Sequential mutations in a 93-residue minibinder against the copper resistance protein NlpE

The target is the copper resistance protein NlpE from Sphingomonadales, possibly a single domain of it.

Target sequence: MRLPATVSLITLAALAACQQAPTEPTAPVEPAATTAATAATPAPDGAHNSRNSVDWAGRYIGTLPCASCPGIDTVLTLADNGTYTLEETYREQAEGTMAPVTGKFTWSADGSIITLDDAADGAAYKVGEGQLSRLGEGGAEVTGAMARDYVLTKQG

Starting binder sequence: QPLPKLTVFRNKNRPGEVDILLEKDGNAIIMTIKVNPDGSREVTARPKSPFKISREDLKEIVKELKKEGLLPKNIDVDVIDPDGKKTRKFINQ

Here is the predicted structure of the unmutated complex.
């Protein structure tokens, strides 16, 4: 198996010098819809998303993958008021039971993803029917053979 | 063929640790990089059954992580096979 060079973290080189550069002449930006050619697909009703259509509040349980241990027993509880409690136990490790973390979560604009606050490192989950799918940095979804291993299932 | 997908996870409850999921062609490897207080790094790799990581696969993964400064040039990697057998592999790159 090969990691592609472009996937590697090589692109860390350039920063800071960003890019206030007005990359374009101040051509007038037409606010008018222009080439939204994909408008042919009926957009889902914006009111039908996980936030407003799924019974998402509750207690979710799963065992997440761990390279240095057999697994991370995880309990994430979401409250209706937008707070959470996260409990993690690293199996077969001394002091593997972590102190519970509490904080607030926010919804993505499309109502499909929750993101925990800095107390939980901004961990993000895609919200589905009775389940939360843990996302990686940048909202990356696990879609391959391990996808089921990153799912927390609602208790009850 | 699509490039391997790499997903990074961080855990504030375990500072200095980062988990990396690598997936390609139905195979998966979980890795943890832990930075100890003395600055040394511990690297563990756990291939998902039925995949058993080859030395060449491991060398390529370590090579990419070194490019980003995440690993030193020489590193021991603890590999935990799907049957639970642990071996330690020295990678010099």
């Amino acid at each position: 198996m090969r990691l592609p060079a472009t996937v590697s973290l090589i692109t860390l080189a350039a920063l800071a010098a960003c890019q206030q550069a007005p990359t374009e002449p101040t051509a007038p930006v037409e606010p008018a819809a222009t080439t939204a050619a994909t408008a042919a697909t009926p957009a889902p009703d914006g009111a039908h998303n996980s936030r407003n259509s799924v019974d998402w509040a509750g207690r979710y349980i799963g065992t997440l993958p761990c390279a240095s241990c057999p697994g991370i027993d995880t309990v994430l509880t979401l409250a209706d008021n937008g707070t959470y409690t996260l409990e993690e136990t690293y199996r077969e490790q001394a002091e593997g039971t972590m102190a519970p973390v509490t904080g607030k979560f926010t919804w993505s604009a499309d109502g499909s993803i929750i993101t925990l606050d800095d107390a939980a490192d901004g961990a993000a989950y895609k919200v589905g029917e009775g389940q939360l799918s843990r996302l990686g940095e940048g909202g990356a979804e696990v879609t391959g053979a391990m996808a089921r291993d990153y799912v927390l299932t609602k208790q009850g | 063929q699509p490039l391997p997908k790499l997903t990074v996870f961080r855990n504030k409850n375990r500072p200095g640790e980062v988990d990396i999921l690598l997936e390609k062609d139905g195979n998966a490897i979980i890795m943890t990089i832990k930075v100890n207080p003395d600055g040394s790094r511990e690297v563990t790799a756990r291939p998902k059954s039925p995949f058993k990581i080859s030395r060449e696969d491991l060398k390529e993964i370590v090579k990419e992580l070194k490019k980003e400064g995440l690993l030193p040039k020489n590193i021991d990697v603890d590999v935990i096979d799907p049957d639970g057998k642990k071996t330690r592999k020295f990678i010099n790159q």

No binding measurement enters this account; the structures and the effects on binding are all computed.

Trial 1 applies N13Q to the starting design, the first parent. N13 lies in a binder loop, where it hydrogen-bonds to the target's E88 and packs against the target's M98. It is N13Q whose consequences for binding are reported here: binding is predicted to improve, and the variant becomes the new parent. The modelled pose shifts. Q13 keeps the contact with M98, adds one with V101, and exchanges the hydrogen bond to E88 for one to the backbone of A99. A likely reason is that glutamine carries the same amide on a longer side chain, which reaches more of the target here.

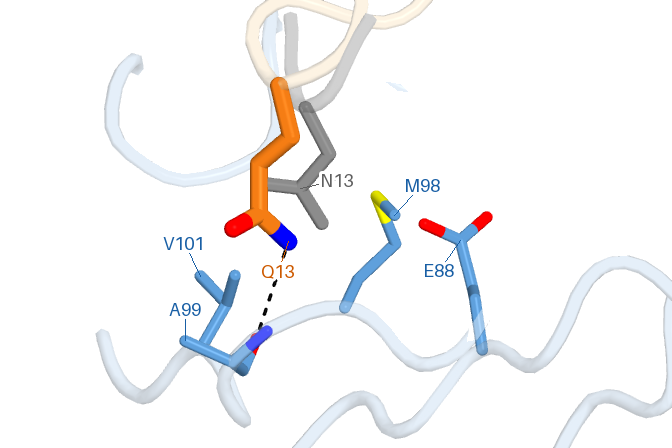
Close-up of N13Q with the target's E88, M98, A99 and V101; the old side chain is gray, the new one orange and the target's residues blue. In every panel, a dashed line is a polar contact in that particular model; the text goes by what most predictions agree on, which may be fewer bonds.

Trial 2 combines P4D, Q13L and E23D. P4, in a loop, has no steady contact with the target. Q13 makes the contacts just described, and E23, on strand 2, hydrogen-bonds to the backbone of the target's G144, A145 and M146. All told, the P4D/Q13L/E23D variant is predicted to bind the target much more weakly, and the parent is retained. The complex is not modelled with confidence, so no new contacts can be read from it. Q13L removes a polar group that hydrogen-bonds in the parent, which may contribute, but the three mutations are not separated.

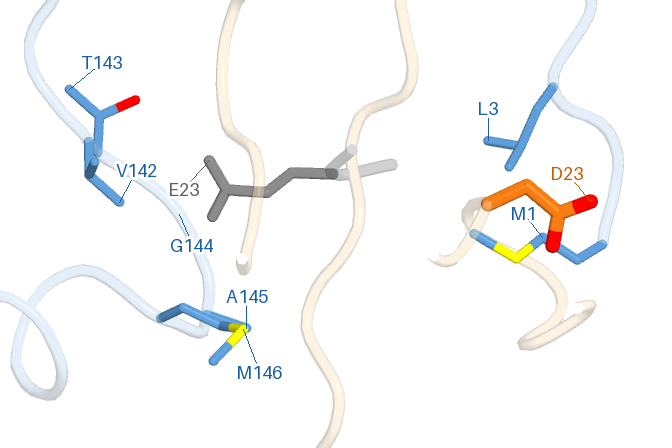
Close-up of E23D, the variant laid onto the earlier design's pose, with the target's M1, L3, V142, T143, G144, A145 and M146.

Trial 3 is F9I. F9, on strand 1, packs against the target's R134, L135, G136 and Y150. The thing to know about F9I is that it is predicted to weaken the interaction with the target severely; the parent does not change. I9 touches only Y150, the pose shifts, and the binder's R14 loses its packing on the target's M98. Isoleucine is smaller than phenylalanine and lacks the aromatic ring, so it probably fills this site poorly.

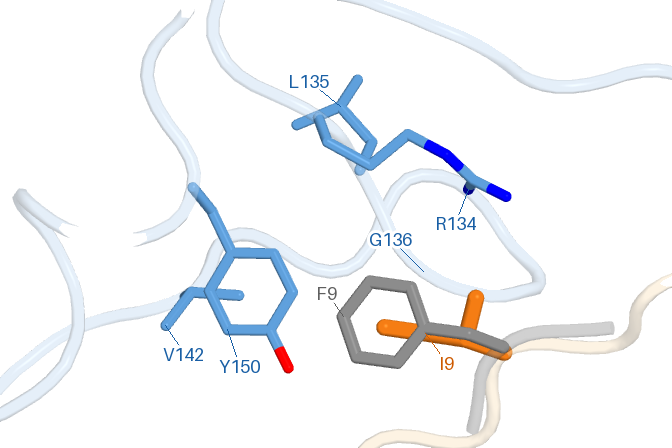
Close-up of F9I with the target's R134, L135, G136, V142 and Y150.

Trial 4 pairs F51E, in a loop, with D57I, on helix 1. Neither F51 nor D57 has a steady contact with the target. Annotation for the binder: F51E with D57I is predicted to make it bind the target about as well as before, and the parent is kept. E51 and I57 likewise make no steady contact. The pose moves, and E23 loses its hydrogen bond to the backbone of the target's A145. Both positions appear to lie outside the working interface, which would account for the small effect.

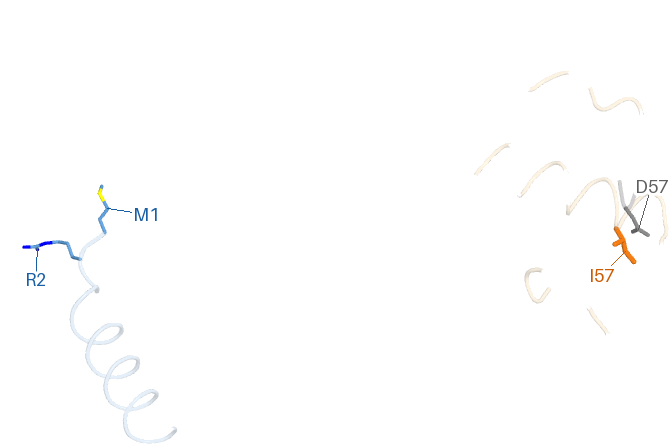
Close-up of D57I with the target's M1 and R2.

Trial 5 joins F9E to D57I. F9 still packs against the target's R134, L135, G136 and Y150, while D57 has no steady contact. It is F9E with D57I whose consequences for binding are reported here: predicted binding worsens greatly, and the parent stands. The model gives no trustworthy placement for the variant. Because D57I is also present in the near-neutral trial 4, F9E is the likelier cause; it puts a negative charge where the parent has a nonpolar ring.

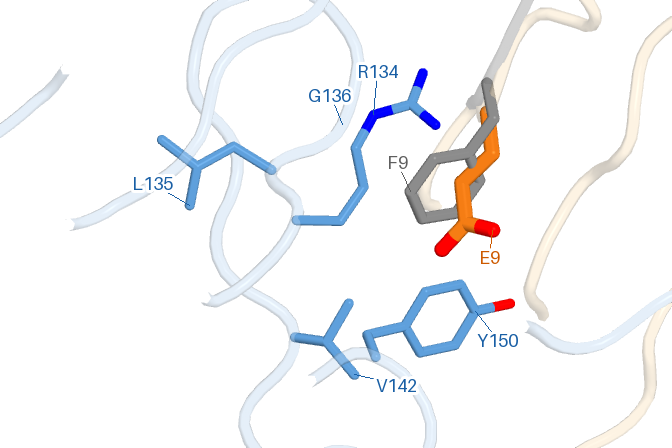
Close-up of F9E, the variant laid onto the earlier design's pose, with the target's R134, L135, G136, V142 and Y150.

Trial 6 tests F9M together with F51G. F9 has the contacts given above, and F51 has none that are steady. All told, the F9M/F51G variant is expected to bind the target more weakly, and the parent is unchanged. M9 retains G136 and Y150 but loses R134 and L135, and in the shifted pose K12 gives up its hydrogen bond to the backbone of the target's D118. Methionine is nonpolar but not aromatic, which may be why it replaces F9 only in part; F51G is not tested alone.

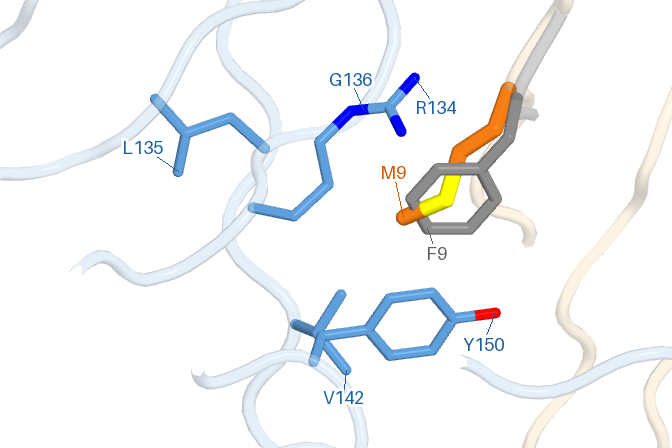
Close-up of F9M with the target's R134, L135, G136, V142 and Y150.

Trial 7 combines I30V, on strand 3, with K48M, in a loop. I30 packs against the target's C66 and A67. K48 packs against the target's M146 and forms a salt bridge with D149. The thing to know about I30V with K48M is that the pair is predicted to strengthen the interaction with the target, and it is carried forward as the parent. V30 touches P65, C66 and A67. M48 keeps M146 but has no salt bridge, and E23 loses its hydrogen bond to the backbone of A145. A nonpolar side chain plausibly suits the nonpolar M146 better than lysine does, though the share of each mutation is unknown.

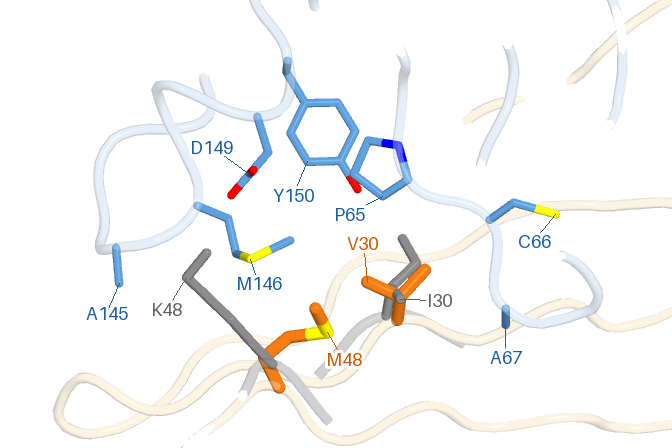
Close-up of I30V and K48M with the target's P65, C66, A67, A145, M146, D149 and Y150.

Trial 8 brings T7I, A28P and L71V. T7, on strand 1, makes only marginal contact with the target's G136, A140 and V142. A28, on strand 3, packs against the target's M146, and L71, in a loop, has no steady contact. Annotation for the binder: T7I, A28P and L71V together are predicted to make it bind the target better, and the triple variant becomes the parent. I7 now packs firmly on A140 and V142, P28 stays on M146, and V71 remains without steady contact. K5 loses hydrogen bonds to T143 and to the backbone of E141, and E23 loses one to the backbone of G144. The added nonpolar surface at position 7 is a plausible source of the gain, but no variant isolates it.

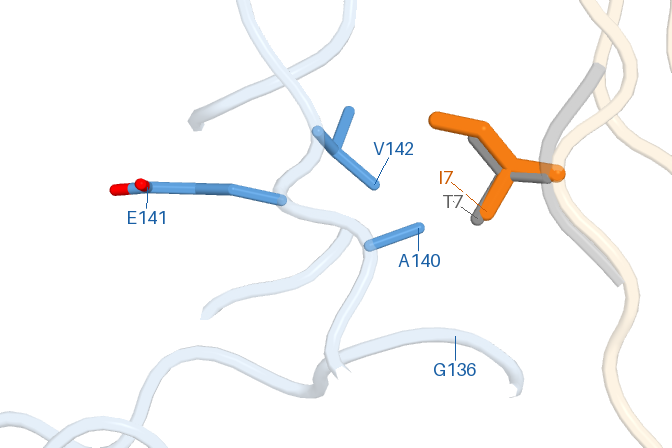
Close-up of T7I with the target's G136, A140, E141 and V142.

Trial 9 combines I7L, M31N and R46F. I7 packs against the target's A140 and V142. M31, on strand 3, lies at the margin of A67. R46, on strand 4, packs on A67 and hydrogen-bonds to the backbone of the target's C66, A67 and C69. It is I7L, M31N and R46F whose consequences for binding are reported here: predicted binding worsens greatly, and the parent remains in place. L7 reaches more of the target, adding G136 and E141, and K5 regains hydrogen bonds to T143 and the backbone of E141. N31 and F46, however, have no steady contact, and V30 and T44 lose their packing on A67. The loss of arginine's hydrogen bonds, which phenylalanine's side chain cannot form, is a reasonable suspect.

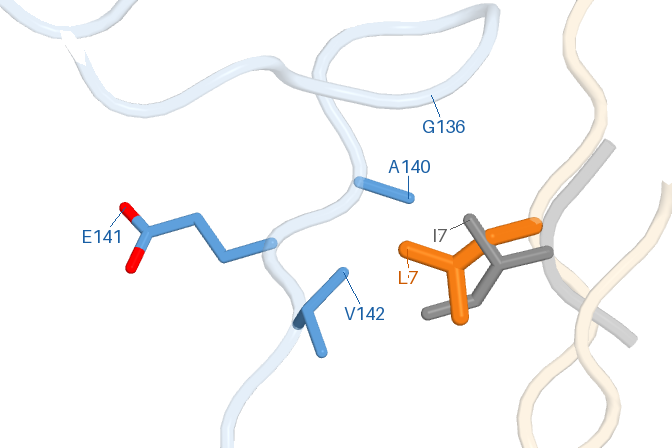
Close-up of I7L with the target's G136, A140, E141 and V142.

Trial 10 changes two neighbouring loop residues, R10I and N11D. R10 packs on the target's E137 and forms a salt bridge with it; N11 hydrogen-bonds to the target's E88 and Y90. All told, the R10I/N11D variant is predicted to bind the target far more weakly, so the parent is not replaced. I10 still packs on E137 but has no charge to pair with it. D11 keeps the hydrogen bond to Y90 and sits close to E88, which is also negative. Lost charge pairing and new repulsion both fit the result, and the trial does not divide them.

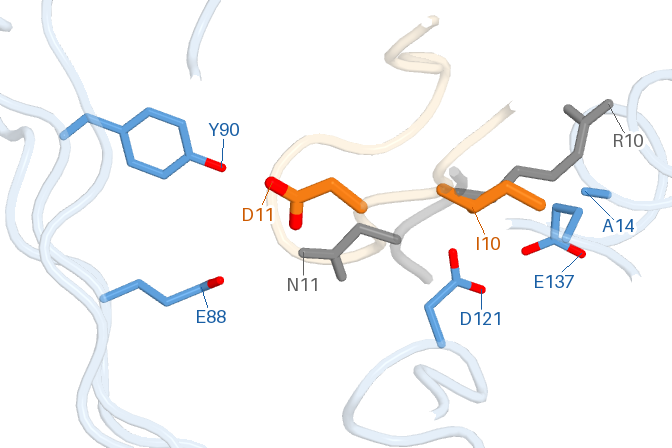
Close-up of R10I and N11D, the old binder laid onto the new pose, with the target's A14, E88, Y90, D121 and E137.

Trial 11 carries P28N, R46A and M48F. P28 and M48 both pack on the target's M146, and R46 has the backbone hydrogen bonds and A67 contact described in trial 9. The thing to know about P28N, R46A and M48F is that together they are predicted to weaken the interaction with the target strongly; the parent persists. N28 gains hydrogen bonds to the backbone of A145 and M146, F48 adds P65 and C66, and K5 and E23 also gain hydrogen bonds. A46 keeps only the packing on A67, and L21 loses M146. The missing arginine hydrogen bonds may outweigh these gains, although the mutations are not separated.

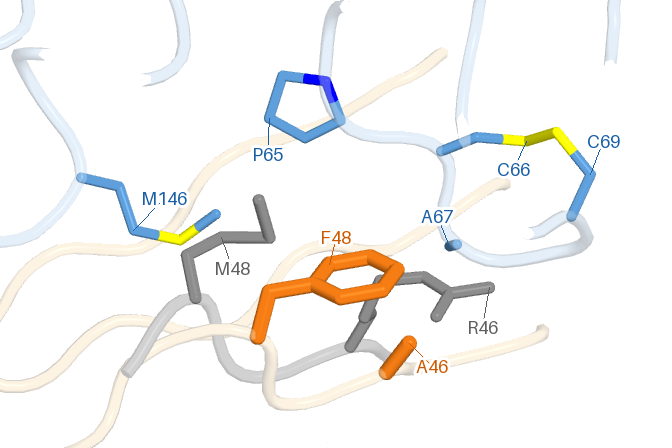
Close-up of R46A and M48F, the old binder laid onto the new pose, with the target's P65, C66, A67, C69 and M146.

Trial 12 is I80V, on strand 5, where I80 makes only slight contact with the target's A67. Annotation for the binder: I80V is predicted to make it bind the target about equally well, and the parent is kept. V80 makes the same slight contact, as might be expected from a small change between two nonpolar side chains at the interface's edge.

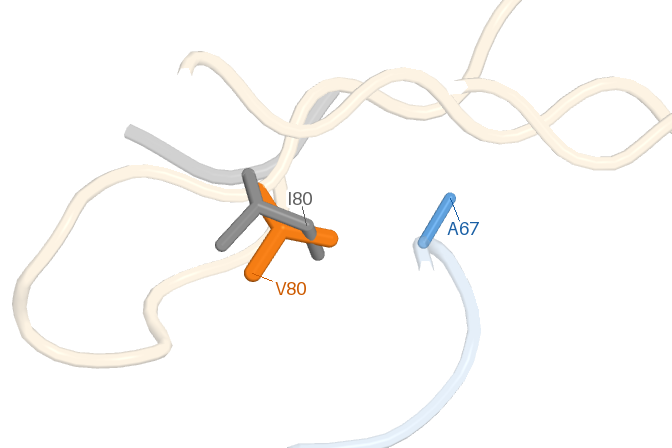
Close-up of I80V with the target's A67.

Trial 13 pairs F9Y with T44V. F9 packs on the target's R134, L135, G136 and Y150, and T44, on strand 4, packs on A67. It is F9Y with T44V whose consequences for binding are reported here: predicted binding holds at about the same level, and the parent stays. Y9 preserves all four contacts, and V44 adds S68 to A67. Tyrosine retains the aromatic ring, which probably explains why it is tolerated, though opposing small effects cannot be excluded.

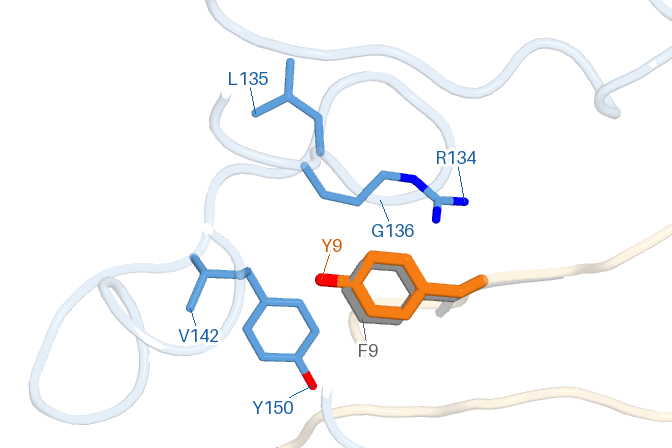
Close-up of F9Y with the target's R134, L135, G136, V142 and Y150.

Trial 14 unites R10Y and I80L. R10 packs on and forms a salt bridge with the target's E137, and I80 is at the margin of A67. All told, the R10Y/I80L variant is predicted to bind the target far more weakly, and the parent is retained. Y10 packs on E137 without the salt bridge, and L80 is marginal to A67 and S68. The pose shifts: V8 loses its packing on E137, N11 its hydrogen bond to E88, and Q13 its hydrogen bond to the backbone of A99, while M48 gains P65. The loss of the positive charge opposite E137 is the likeliest reason.

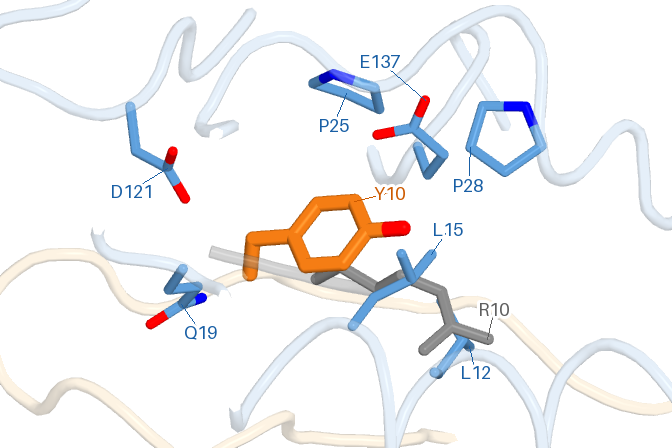
Close-up of R10Y, the old binder laid onto the new pose, with the target's L12, L15, Q19, P25, P28, D121 and E137.

Trial 15 groups N11S, D19K and V30I. N11 hydrogen-bonds to the target's E88 and Y90, D19, on strand 2, has no steady contact, and V30 packs on A67. The thing to know about N11S, D19K and V30I is that together they are predicted to weaken the interaction with the target; the parent is unaltered. S11 makes only faint contact with E88 and D121. K19 packs on I72 and hydrogen-bonds to Y90, and I30 touches P65, C66 and A67. Serine's shorter side chain, which loses both hydrogen bonds of N11, may cost more than the other changes return.

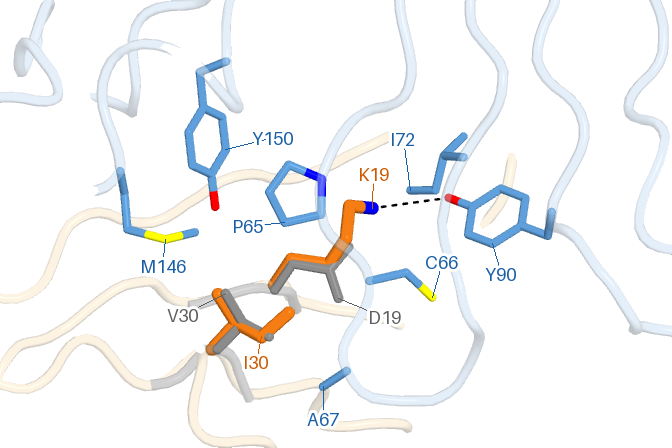
Close-up of V30I and D19K with the target's P65, C66, A67, I72, Y90, M146 and Y150.

Trial 16 introduces V30Q, M31Y and T44F. V30 and T44 pack on the target's A67, and M31 makes marginal contact with it. Annotation for the binder: V30Q, M31Y and T44F are predicted to make it bind the target worse, and the parent is kept. Yet the contacts increase. Q30 packs on P65, C66 and A67 and hydrogen-bonds to Y150, F44 packs on A67 and S68, and T32 and M48 also gain packing; Y31 remains marginal. The contacts do not explain this result.

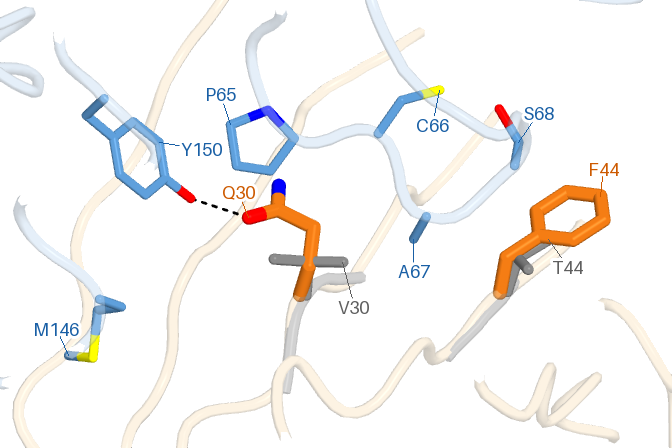
Close-up of V30Q and T44F with the target's P65, C66, A67, S68, M146 and Y150.

Trial 17 is R14L, in a loop. R14 packs on the target's Y90 and M98 and hydrogen-bonds to Q93. It is R14L whose consequences for binding are reported here: predicted binding worsens greatly, and the parent stands. L14 keeps the packing on Y90 and M98 but not the hydrogen bond. Nearby, N11 loses its hydrogen bond to E88 and K12 its salt bridge with D118, although K12 gains a backbone hydrogen bond to D121. Leucine can replace arginine's packing but not its polar interactions, which probably matter here.

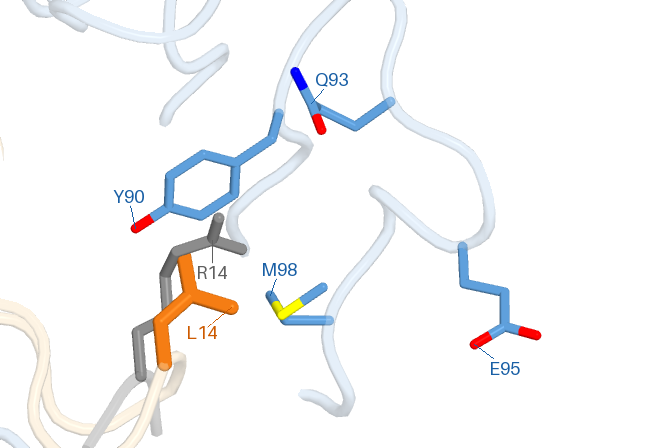
Close-up of R14L with the target's Y90, Q93, E95 and M98.

Trial 18 merges V8I, F9R and R46Q. V8, on strand 1, packs on the target's E137 and pairs with it through a backbone-to-backbone hydrogen bond. F9 and R46 have the contacts described earlier. All told, the V8I/F9R/R46Q variant is predicted to bind the target far more weakly, and the parent is again retained. The complex cannot be placed reliably, so contacts offer no explanation. Replacing F9's nonpolar ring with a charged side chain is a plausible contributor, but the three effects remain mixed.

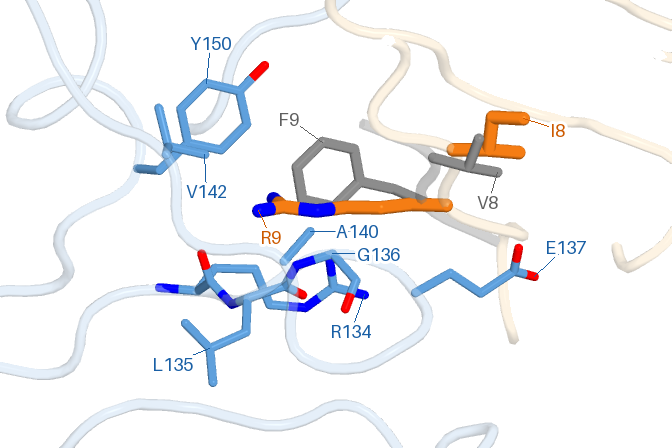
Close-up of F9R and V8I, the variant laid onto the earlier design's pose, with the target's R134, L135, G136, E137, A140, V142 and Y150.

The best design overall is therefore the variant from trial 8, which carries T7I, N13Q, A28P, I30V, K48M and L71V relative to the start. It is predicted to bind far better than the starting design, and its interface is modelled with confidence.

Final binder sequence: QPLPKLIVFRNKQRPGEVDILLEKDGNPIVMTIKVNPDGSREVTARPMSPFKISREDLKEIVKELKKEGLVPKNIDVDVIDPDGKKTRKFINQ

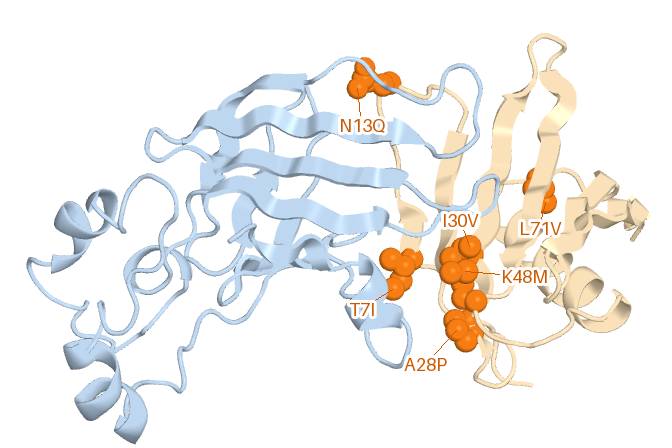
The whole final complex, with the target pale blue, the binder pale orange and the side chains that differ from the start shown as orange spheres.

Taken together, the predictions favor a binder that meets two kinds of surface on this target. Around R134, L135, G136 and Y150, position 9 needs a large aromatic side chain: phenylalanine serves, tyrosine appears tolerated, isoleucine alone is much worse, and methionine, glutamate and arginine all occur in weaker variants. Next to it, isoleucine at position 7 is favored against A140 and V142, and nonpolar side chains at positions 28 and 48 suit M146, though these gains come from combined mutations.

The polar loop needs more specific chemistry. Arginine at position 10 is favored opposite E137, since both replacements that lose the salt bridge accompany large losses. Arginine at position 14 is the clearest case, because R14L is tested alone. Asparagine at position 11 seems preferable to aspartate or serine, with less certainty, and at position 13 glutamine is favored over asparagine.

Near C66, A67 and C69, arginine at position 46 is probably valuable for its hydrogen bonds to the target's backbone; phenylalanine, alanine and glutamine there all appear in much weaker variants, but never alone. Valine at position 30 looks suitable, again without isolated proof. Positions 51, 57 and 80 tolerate at least some changes. The predictions advise against placing negative charge beside E88, putting charge in the aromatic site at position 9, or trading the loop arginines for uncharged side chains. They also caution against judging a mutation by the number of contacts it adds, since several weaker variants gain contacts.